Scientist: A proline sits in a loop of our target, a DUF3846 domain-containing protein from an unclassified Fibrobacter, with three phenylalanines of the starting nanobody gathered around it. Numbering runs sequentially along each chain.

The target is: MKIKAFLIDVIGGNSRVVEIENKLEDYYRELHCELIDIQSRKVGKKVFDIICDDEGLMKEDNKISAIDNLGAPMFVGNLLVVNCKDGVETGLEDDEIEYVRERVQKLCTRNFPEGYEMLTQVEYC

The starting binder is: EVQLVESGGGLVQPGGSLTLSCAASGFSVSRAFMAWYRQAPGKKRELVAGILVNGDTYYMDSVKGRFTISRDNAKNSVYLQMNSLRAEDTAVYYCAAFLHFPKGEEYWGQGTLVTVSS

Predicted starting complex, target first:
Amino acid sequence: MKIKAFLIDVIGGNSRVVEIENKLEDYYRELHCELIDIQSRKVGKKVFDIICDDEGLMKEDNKISAIDNLGAPMFVGNLLVVNCKDGVETGLEDDEIEYVRERVQKLCTRNFPEGYEMLTQVEYC
Amino acid sequence: EVQLVESGGGLVQPGGSLTLSCAASGFSVSRAFMAWYRQAPGKKRELVAGILVNGDTYYMDSVKGRFTISRDNAKNSVYLQMNSLRAEDTAVYYCAAFLHFPKGEEYWGQGTLVTVSS
Repeated sequence: MKIKAFLIDVIGGNSRVVEIENKLEDYYRELHCELIDIQSRKVGKKVFDIICDDEGLMKEDNKISAIDNLGAPMFVGNLLVVNCKDGVETGLEDDEIEYVRERVQKLCTRNFPEGYEMLTQVEYC
Repeated sequence: EVQLVESGGGLVQPGGSLTLSCAASGFSVSRAFMAWYRQAPGKKRELVAGILVNGDTYYMDSVKGRFTISRDNAKNSVYLQMNSLRAEDTAVYYCAAFLHFPKGEEYWGQGTLVTVSS
């Protein structure tokens, strides 16, 4: 039972579609963590579930991976963006994948002058 | 209780320099995303510069090369060195702290006014 998720891979520096099973082991592998959190957020005008490292801020090498419309940080570390139906995480459709991809931008920092991809337009629901 | 206290604002001529300071209490700046924002009259608040927990920094394009954010963990303070100031840099500057992502706690100072005028 594989679903399509959109991975914001700040460790690898790019974003992409991944096919994962809706299982903790797959989340841990893609997020490089051992404890996850799931948060519903608007991305632009649409609501998604974002799966993240619950302990991300405690790690010294964390990177901002999502910002709101004013540039305020919303998440750190790798993210998995999925759909949510009836309280269950489900796969993204092709139009949802493109919608999320269109809201990915490069962040250039002193340590990463070539930049890495992060999610933008993230707001609380 | 978390507090952020900005200082160092004032009147300066174009091409001049100022250093803004933000003294933090109630948390360690080494464990937070720290940032400077500004708000010019009649405009929305905008991010100017940020410094991550690991010390990495980033800037809005219009201030790159002119402004430098830095952090002193021993003094629990964050600074914004502003050089080559322009009239469009006139704004109230705010220190901000962002803690505990993704649930997110955000804290703001009261702001310090920078006026760049002949």

Colleague: The structures and outcomes here are all computed, so treat each effect on binding as a plausible estimate that has not been measured. Each variant is compared with the working design, the best so far.

Scientist: What does L52V/F98M do, in CDR2 and CDR3?

Colleague: It comes out behind in the prediction. Valine still touches target I64, but methionine keeps only P73 of the target's A72 and P73, and binder Y37 loses its hydrogen bond to the A72 backbone. A flexible chain may cover that loop less well than a ring, though either mutation could be responsible.

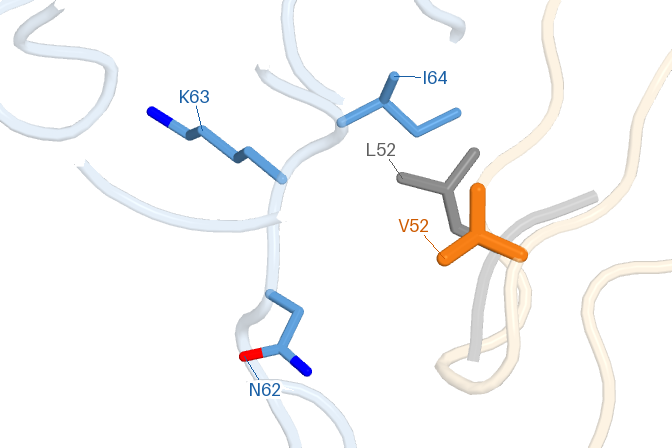
L52V near target N62, K63 and I64, with the old side chain gray, the new one orange and target residues blue. In every panel, a dashed line is a polar contact in that particular model; the description keeps to bonds found in a majority of the models.

Scientist: And F101L/P102N, both in CDR3?

Colleague: That is predicted to diminish binding. Leucine keeps target L57, P73 and M74, trading V76 for F75. Asparagine retains proline's backbone hydrogen bond to target R41 and its contact with F75, but gives up Q39 and C52, which may be the cost.

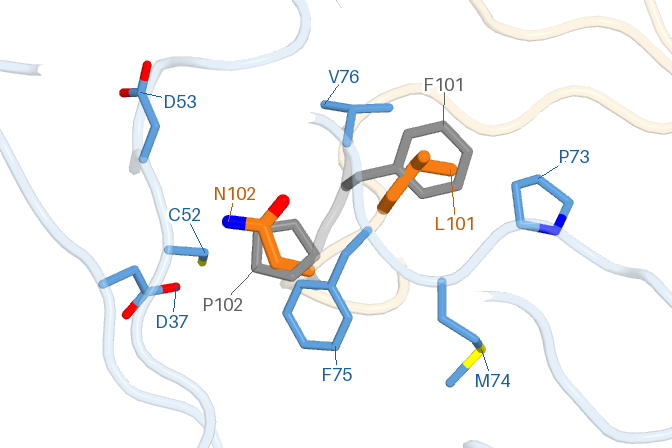
F101L/P102N among target C52, P73, M74, F75 and V76.

Scientist: How about F98Y/F101I?

Colleague: It comes out ahead in the prediction and becomes the working design. Tyrosine rests on target P73 without A72, and isoleucine meets target L57, P73, M74 and F75. Binder Y37 loses its hydrogen bond, but binder R31 and L52 gain target M58 and N62, and binder L47 forms a backbone hydrogen bond with target L70. The nanobody may settle differently, with neither mutation earning sole credit.

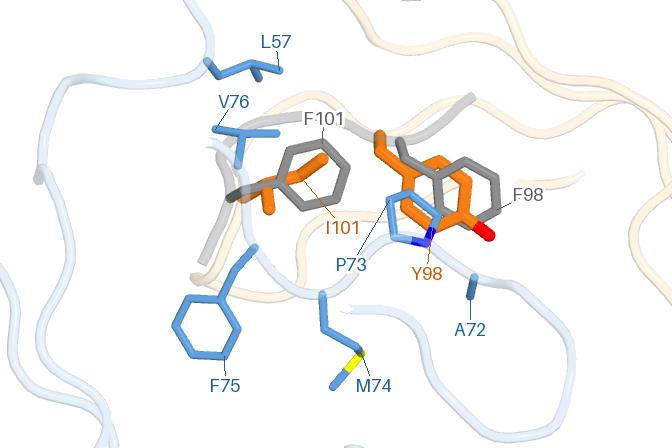
F98Y/F101I beside target L57 and A72 through V76.

Scientist: What about D56F/Y98F?

Colleague: Affinity is expected to fall sharply, and the binder cannot be placed reliably. In the working design, D56 in CDR2 hydrogen-bonds to target T109 and the backbone of R110 and N111. A phenyl ring cannot make those bonds, a plausible cause, though position 98 changes too.

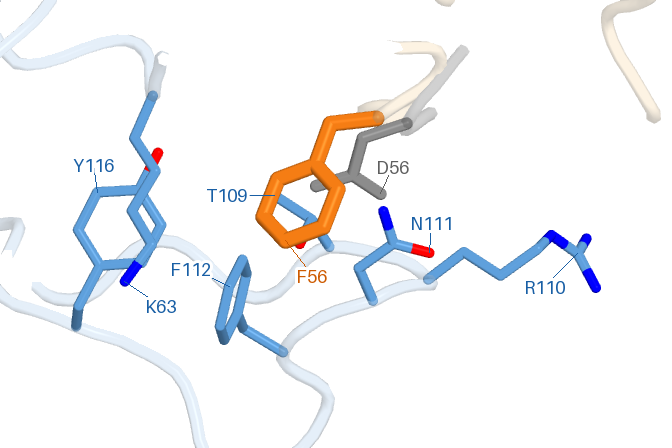
D56F, laid onto the earlier design's pose, near target T109, R110 and N111.

Scientist: How does T57S/Y59W fare in CDR2?

Colleague: It comes out level in the prediction, so it is not kept. Serine preserves the backbone-to-backbone hydrogen bond with target R110. Tryptophan reaches target T109 and R110, where tyrosine has no consistent contact, but the added contact brings no evident benefit.

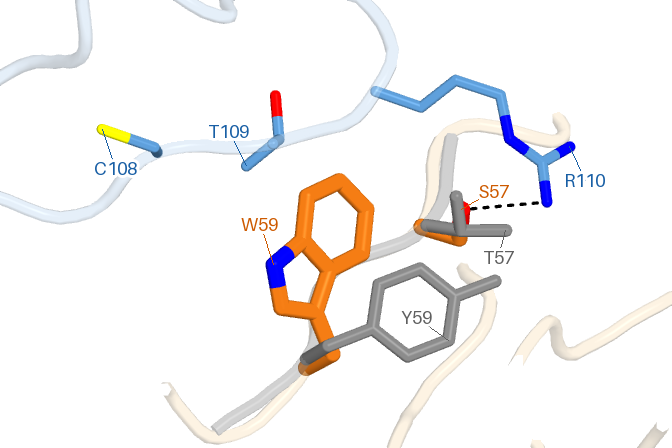
T57S/Y59W alongside target C108, T109 and R110.

Scientist: And T57Y/G104Y?

Colleague: This variant falls far behind in the prediction, with no dependable placement. Binder T57 bonds through its backbone, while G104 in CDR3 only grazes target Y124. Two large rings might crowd the interface, or CDR3 might need glycine's flexibility.

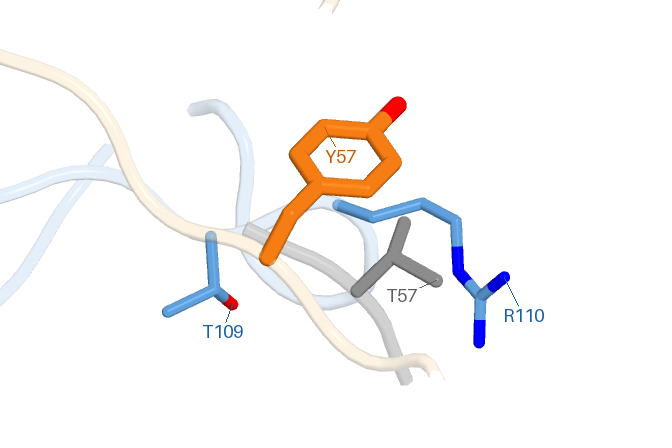
T57Y near target T109 and R110.

Scientist: What happens with V53L/D56Q in CDR2?

Colleague: It is predicted to diminish binding greatly, leaving the binder's position uncertain. Valine ordinarily lies against target L57. Both replacements are longer, and neutral glutamine may fit the target's T109 loop less well than the short, charged aspartate.

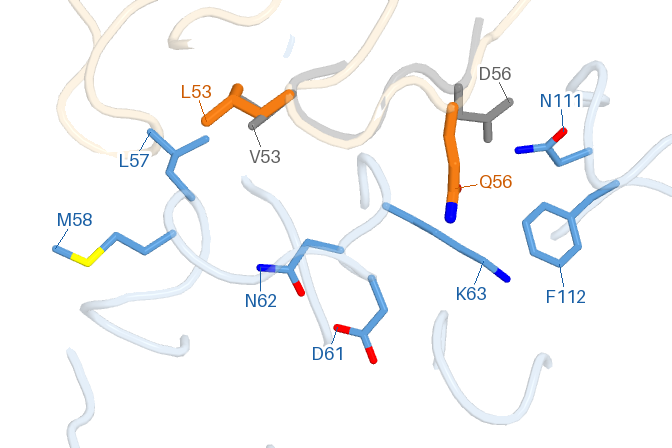
V53L/D56Q with target L57, M58, N111 and F112.

Scientist: What about S28T/R31K in CDR1?

Colleague: Expected affinity is about unchanged, and the working design stays. Neither residue at 28 engages the target consistently. Lysine lies against target M58 as arginine does, presumably through a similar long hydrocarbon stem, although binder L52 loses target N62.

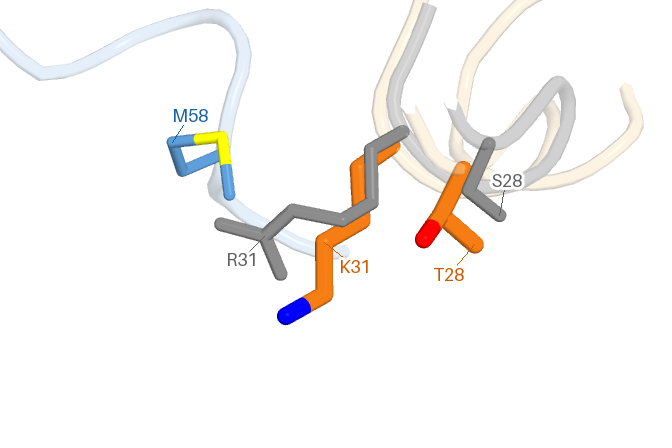
S28T/R31K with target M58.

Scientist: And Y58N alone, in CDR2?

Colleague: That is expected to reduce affinity severely. Tyrosine spans target I64, L107 and T109, whereas asparagine merely brushes I64 and T109. Binder L52 also loses target N62. This largely nonpolar patch appears to need a broad side chain.

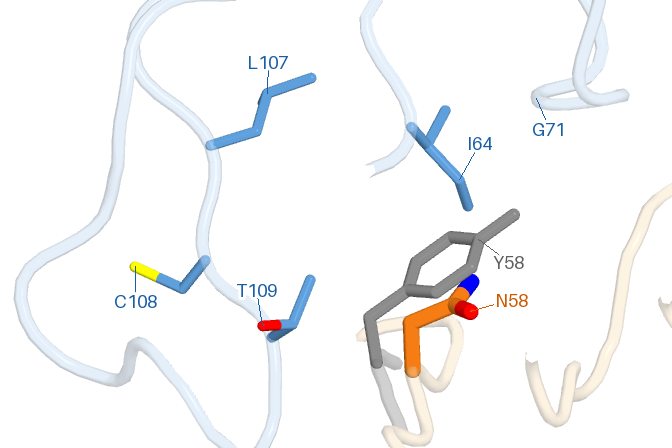
Y58N facing target I64, L107 and T109.

Scientist: How does D56Q/Y58Q compare?

Colleague: It lands far behind in the prediction, with no trustworthy arrangement of the complex. It probably disturbs both the aspartate's hydrogen bonds and the tyrosine's packing, which converge on target T109.

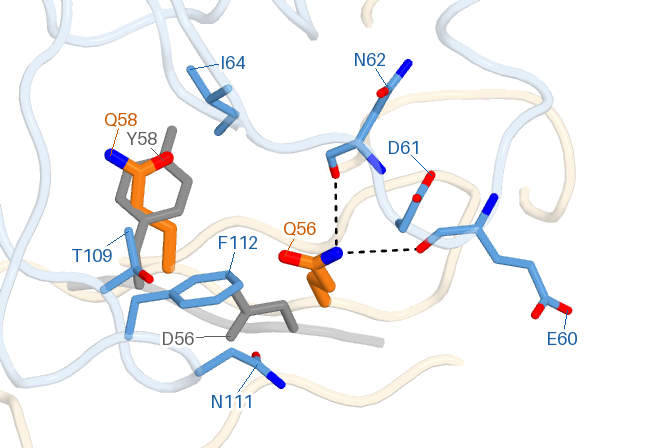
D56Q/Y58Q near target I64, T109 and N111.

Scientist: What does R31E/L99Y do?

Colleague: A large loss of binding is predicted, and the new contacts cannot be read reliably. The charge reverses beside target M58, while a bulkier ring replaces a CDR3 leucine that only skims target L57. Either could be at fault.

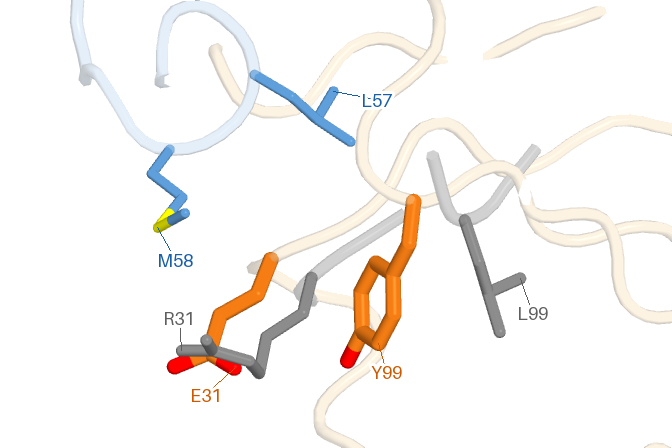
R31E/L99Y beside target L57 and M58.

Scientist: And P102E?

Colleague: It comes out far behind in the prediction. Like asparagine, glutamate keeps the backbone bond to target R41 and the F75 contact while losing Q39 and C52. Binder R31 and L52 also lose target M58 and N62. A long acidic side chain may be unwelcome near target D37.

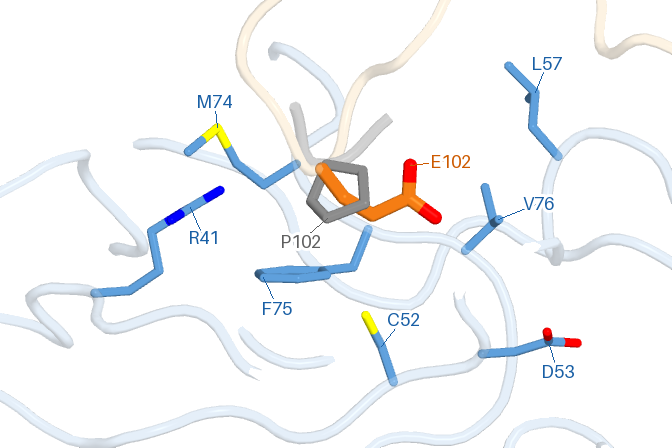
P102E among target R41, C52 and F75.

Scientist: What about T57W?

Colleague: It is expected to reduce affinity. Tryptophan keeps the backbone bond and adds packing against target R110, but binder L52 loses target N62 and binder I101 loses target L57. Accommodating so large a ring may shift the rest of the interface.

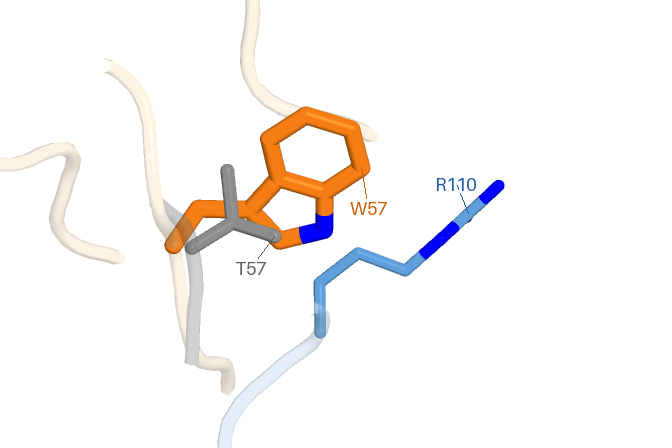
T57W next to target R110.

Scientist: And T57H?

Colleague: Predicted binding holds about steady, so threonine stays. Histidine has the same bond and packing with target R110 as tryptophan, without the losses elsewhere. The smaller ring seems tolerated but offers no advantage.

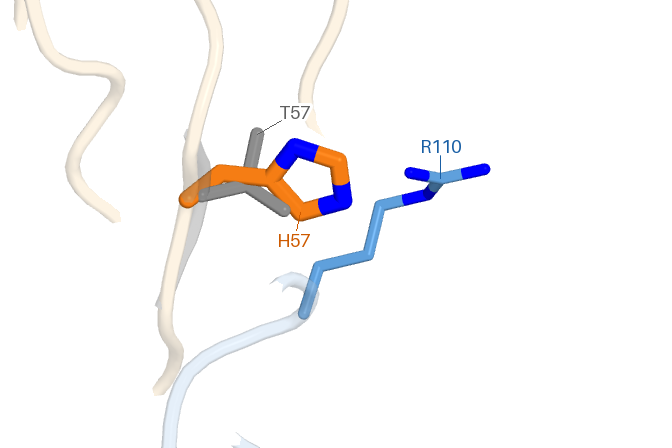
T57H next to target R110.

Scientist: How does F33L fare in CDR1?

Colleague: It is predicted to boost binding and joins the working design. Leucine keeps target I64 and P73 and adds L57, while binder V53 gains target M58. Binder Y58 and I101 lose target L107 and L57, respectively. A smaller, branched hydrophobic side chain may nest better here than the flat ring.

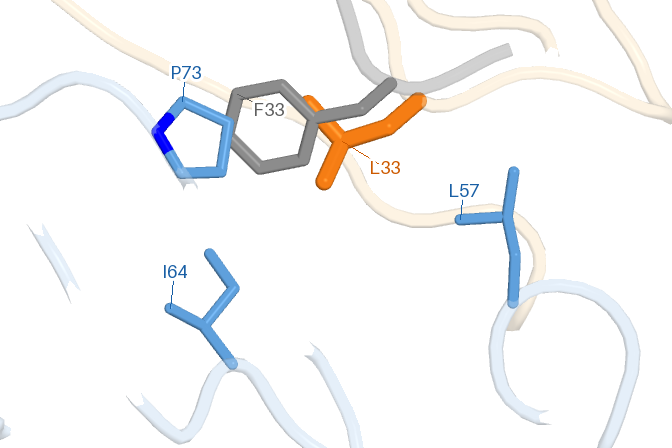
F33L among target L57, I64 and P73.

Scientist: What about R31L?

Colleague: It comes out behind in the prediction. Leucine touches target M58 just as arginine does, so the contacts do not explain it. Since lysine is tolerated, length or positive charge may matter against this acidic target.

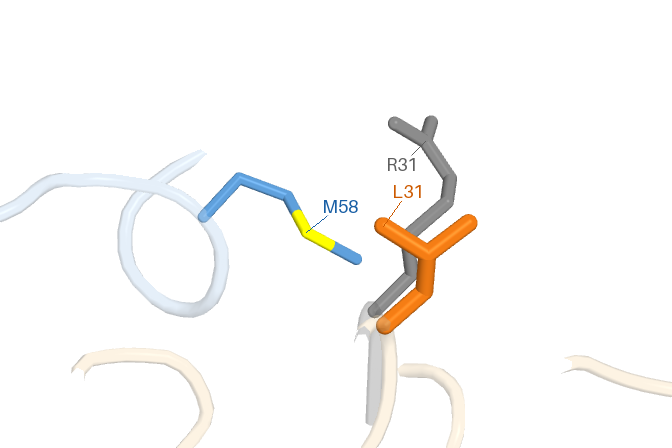
R31L beside target M58.

Scientist: And V53P/P102S?

Colleague: This pair is expected to enhance affinity, and both are carried forward. Proline keeps valine's contacts with target L57 and M58. Serine gives up target Q39 and C52, but retains R41 and F75 and adds a hydrogen bond to D37. Binder H100 gains a hydrogen bond to target D54, binder K103 forms a salt bridge with target D37, and binder I101 trades target V76 for L57. A small hydroxyl may suit this acidic region, though the mutations' effects cannot be separated.

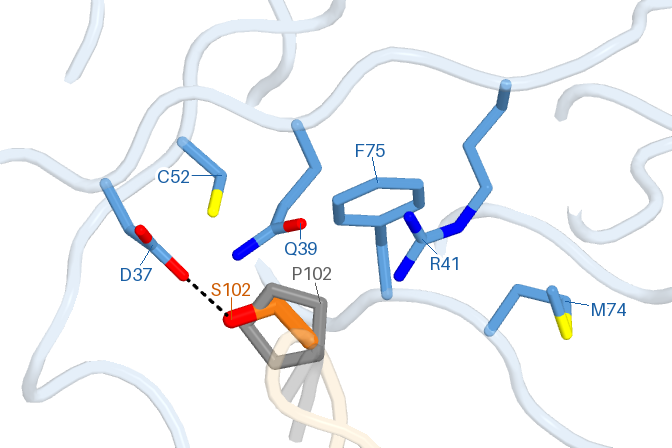
P102S with target D37, Q39, R41, C52 and F75.

Scientist: What does S30Y/Y98F do?

Colleague: It is predicted to diminish binding greatly and is not kept. Position 30 in CDR1 hardly reaches target M58 either way, and phenylalanine keeps target P73 while adding A72. These contacts do not account for the drop. Both variants containing Y98F fare badly, hinting that the hydroxyl matters, but each carries another mutation.

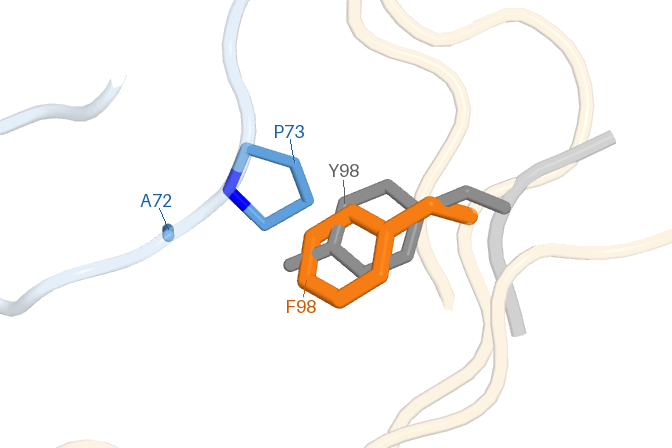
Y98F beside target A72 and P73.

Scientist: Which design is best overall?

Colleague: The one carrying F33L/V53P/F98Y/F101I/P102S, which comes out far ahead of the start in the prediction, with a confidently modelled interface.

Its sequence is: EVQLVESGGGLVQPGGSLTLSCAASGFSVSRALMAWYRQAPGKKRELVAGILPNGDTYYMDSVKGRFTISRDNAKNSVYLQMNSLRAEDTAVYYCAAYLHISKGEEYWGQGTLVTVSS

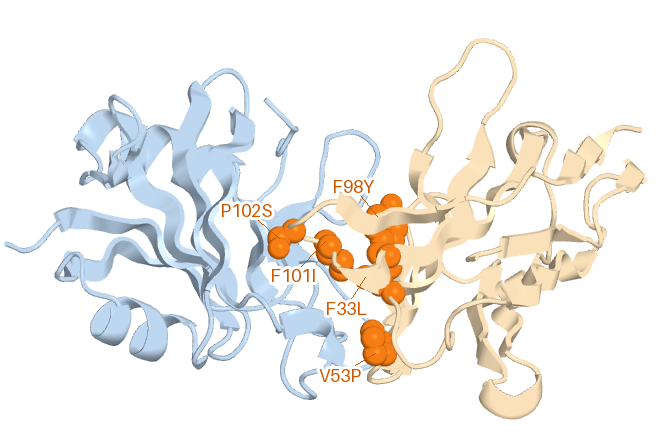
The final complex, with the target pale blue, the binder pale orange and side chains that differ from the start as orange spheres.

Scientist: So what does this target want from a binder?

Colleague: The predictions favor a hydrophobic center with polar edges. In the center, binder L33 covers target I64 and P73, binder I101 meets target L57 and P73 through F75, and binder P53 lies against target L57 and M58. Tyrosines are favored at binder 58, over target I64 and T109, and less certainly at 98, on target P73.

At one edge, binder D56 and the backbone of 57 hydrogen-bond to the target's T109 to N111 loop. At the other, binder H100, S102 and K103 offer hydrogen bonds and positive charge to target D37 and D54. A long, basic residue suits binder 31.

The single mutations argue against asparagine at binder 58, glutamate at 102, tryptophan at 57 and leucine at 31. Replacing D56 also looks risky, though that evidence comes only from pairs. Overall, the predictions favor compact packing and preserved hydrogen bonds over bulk that merely adds contact.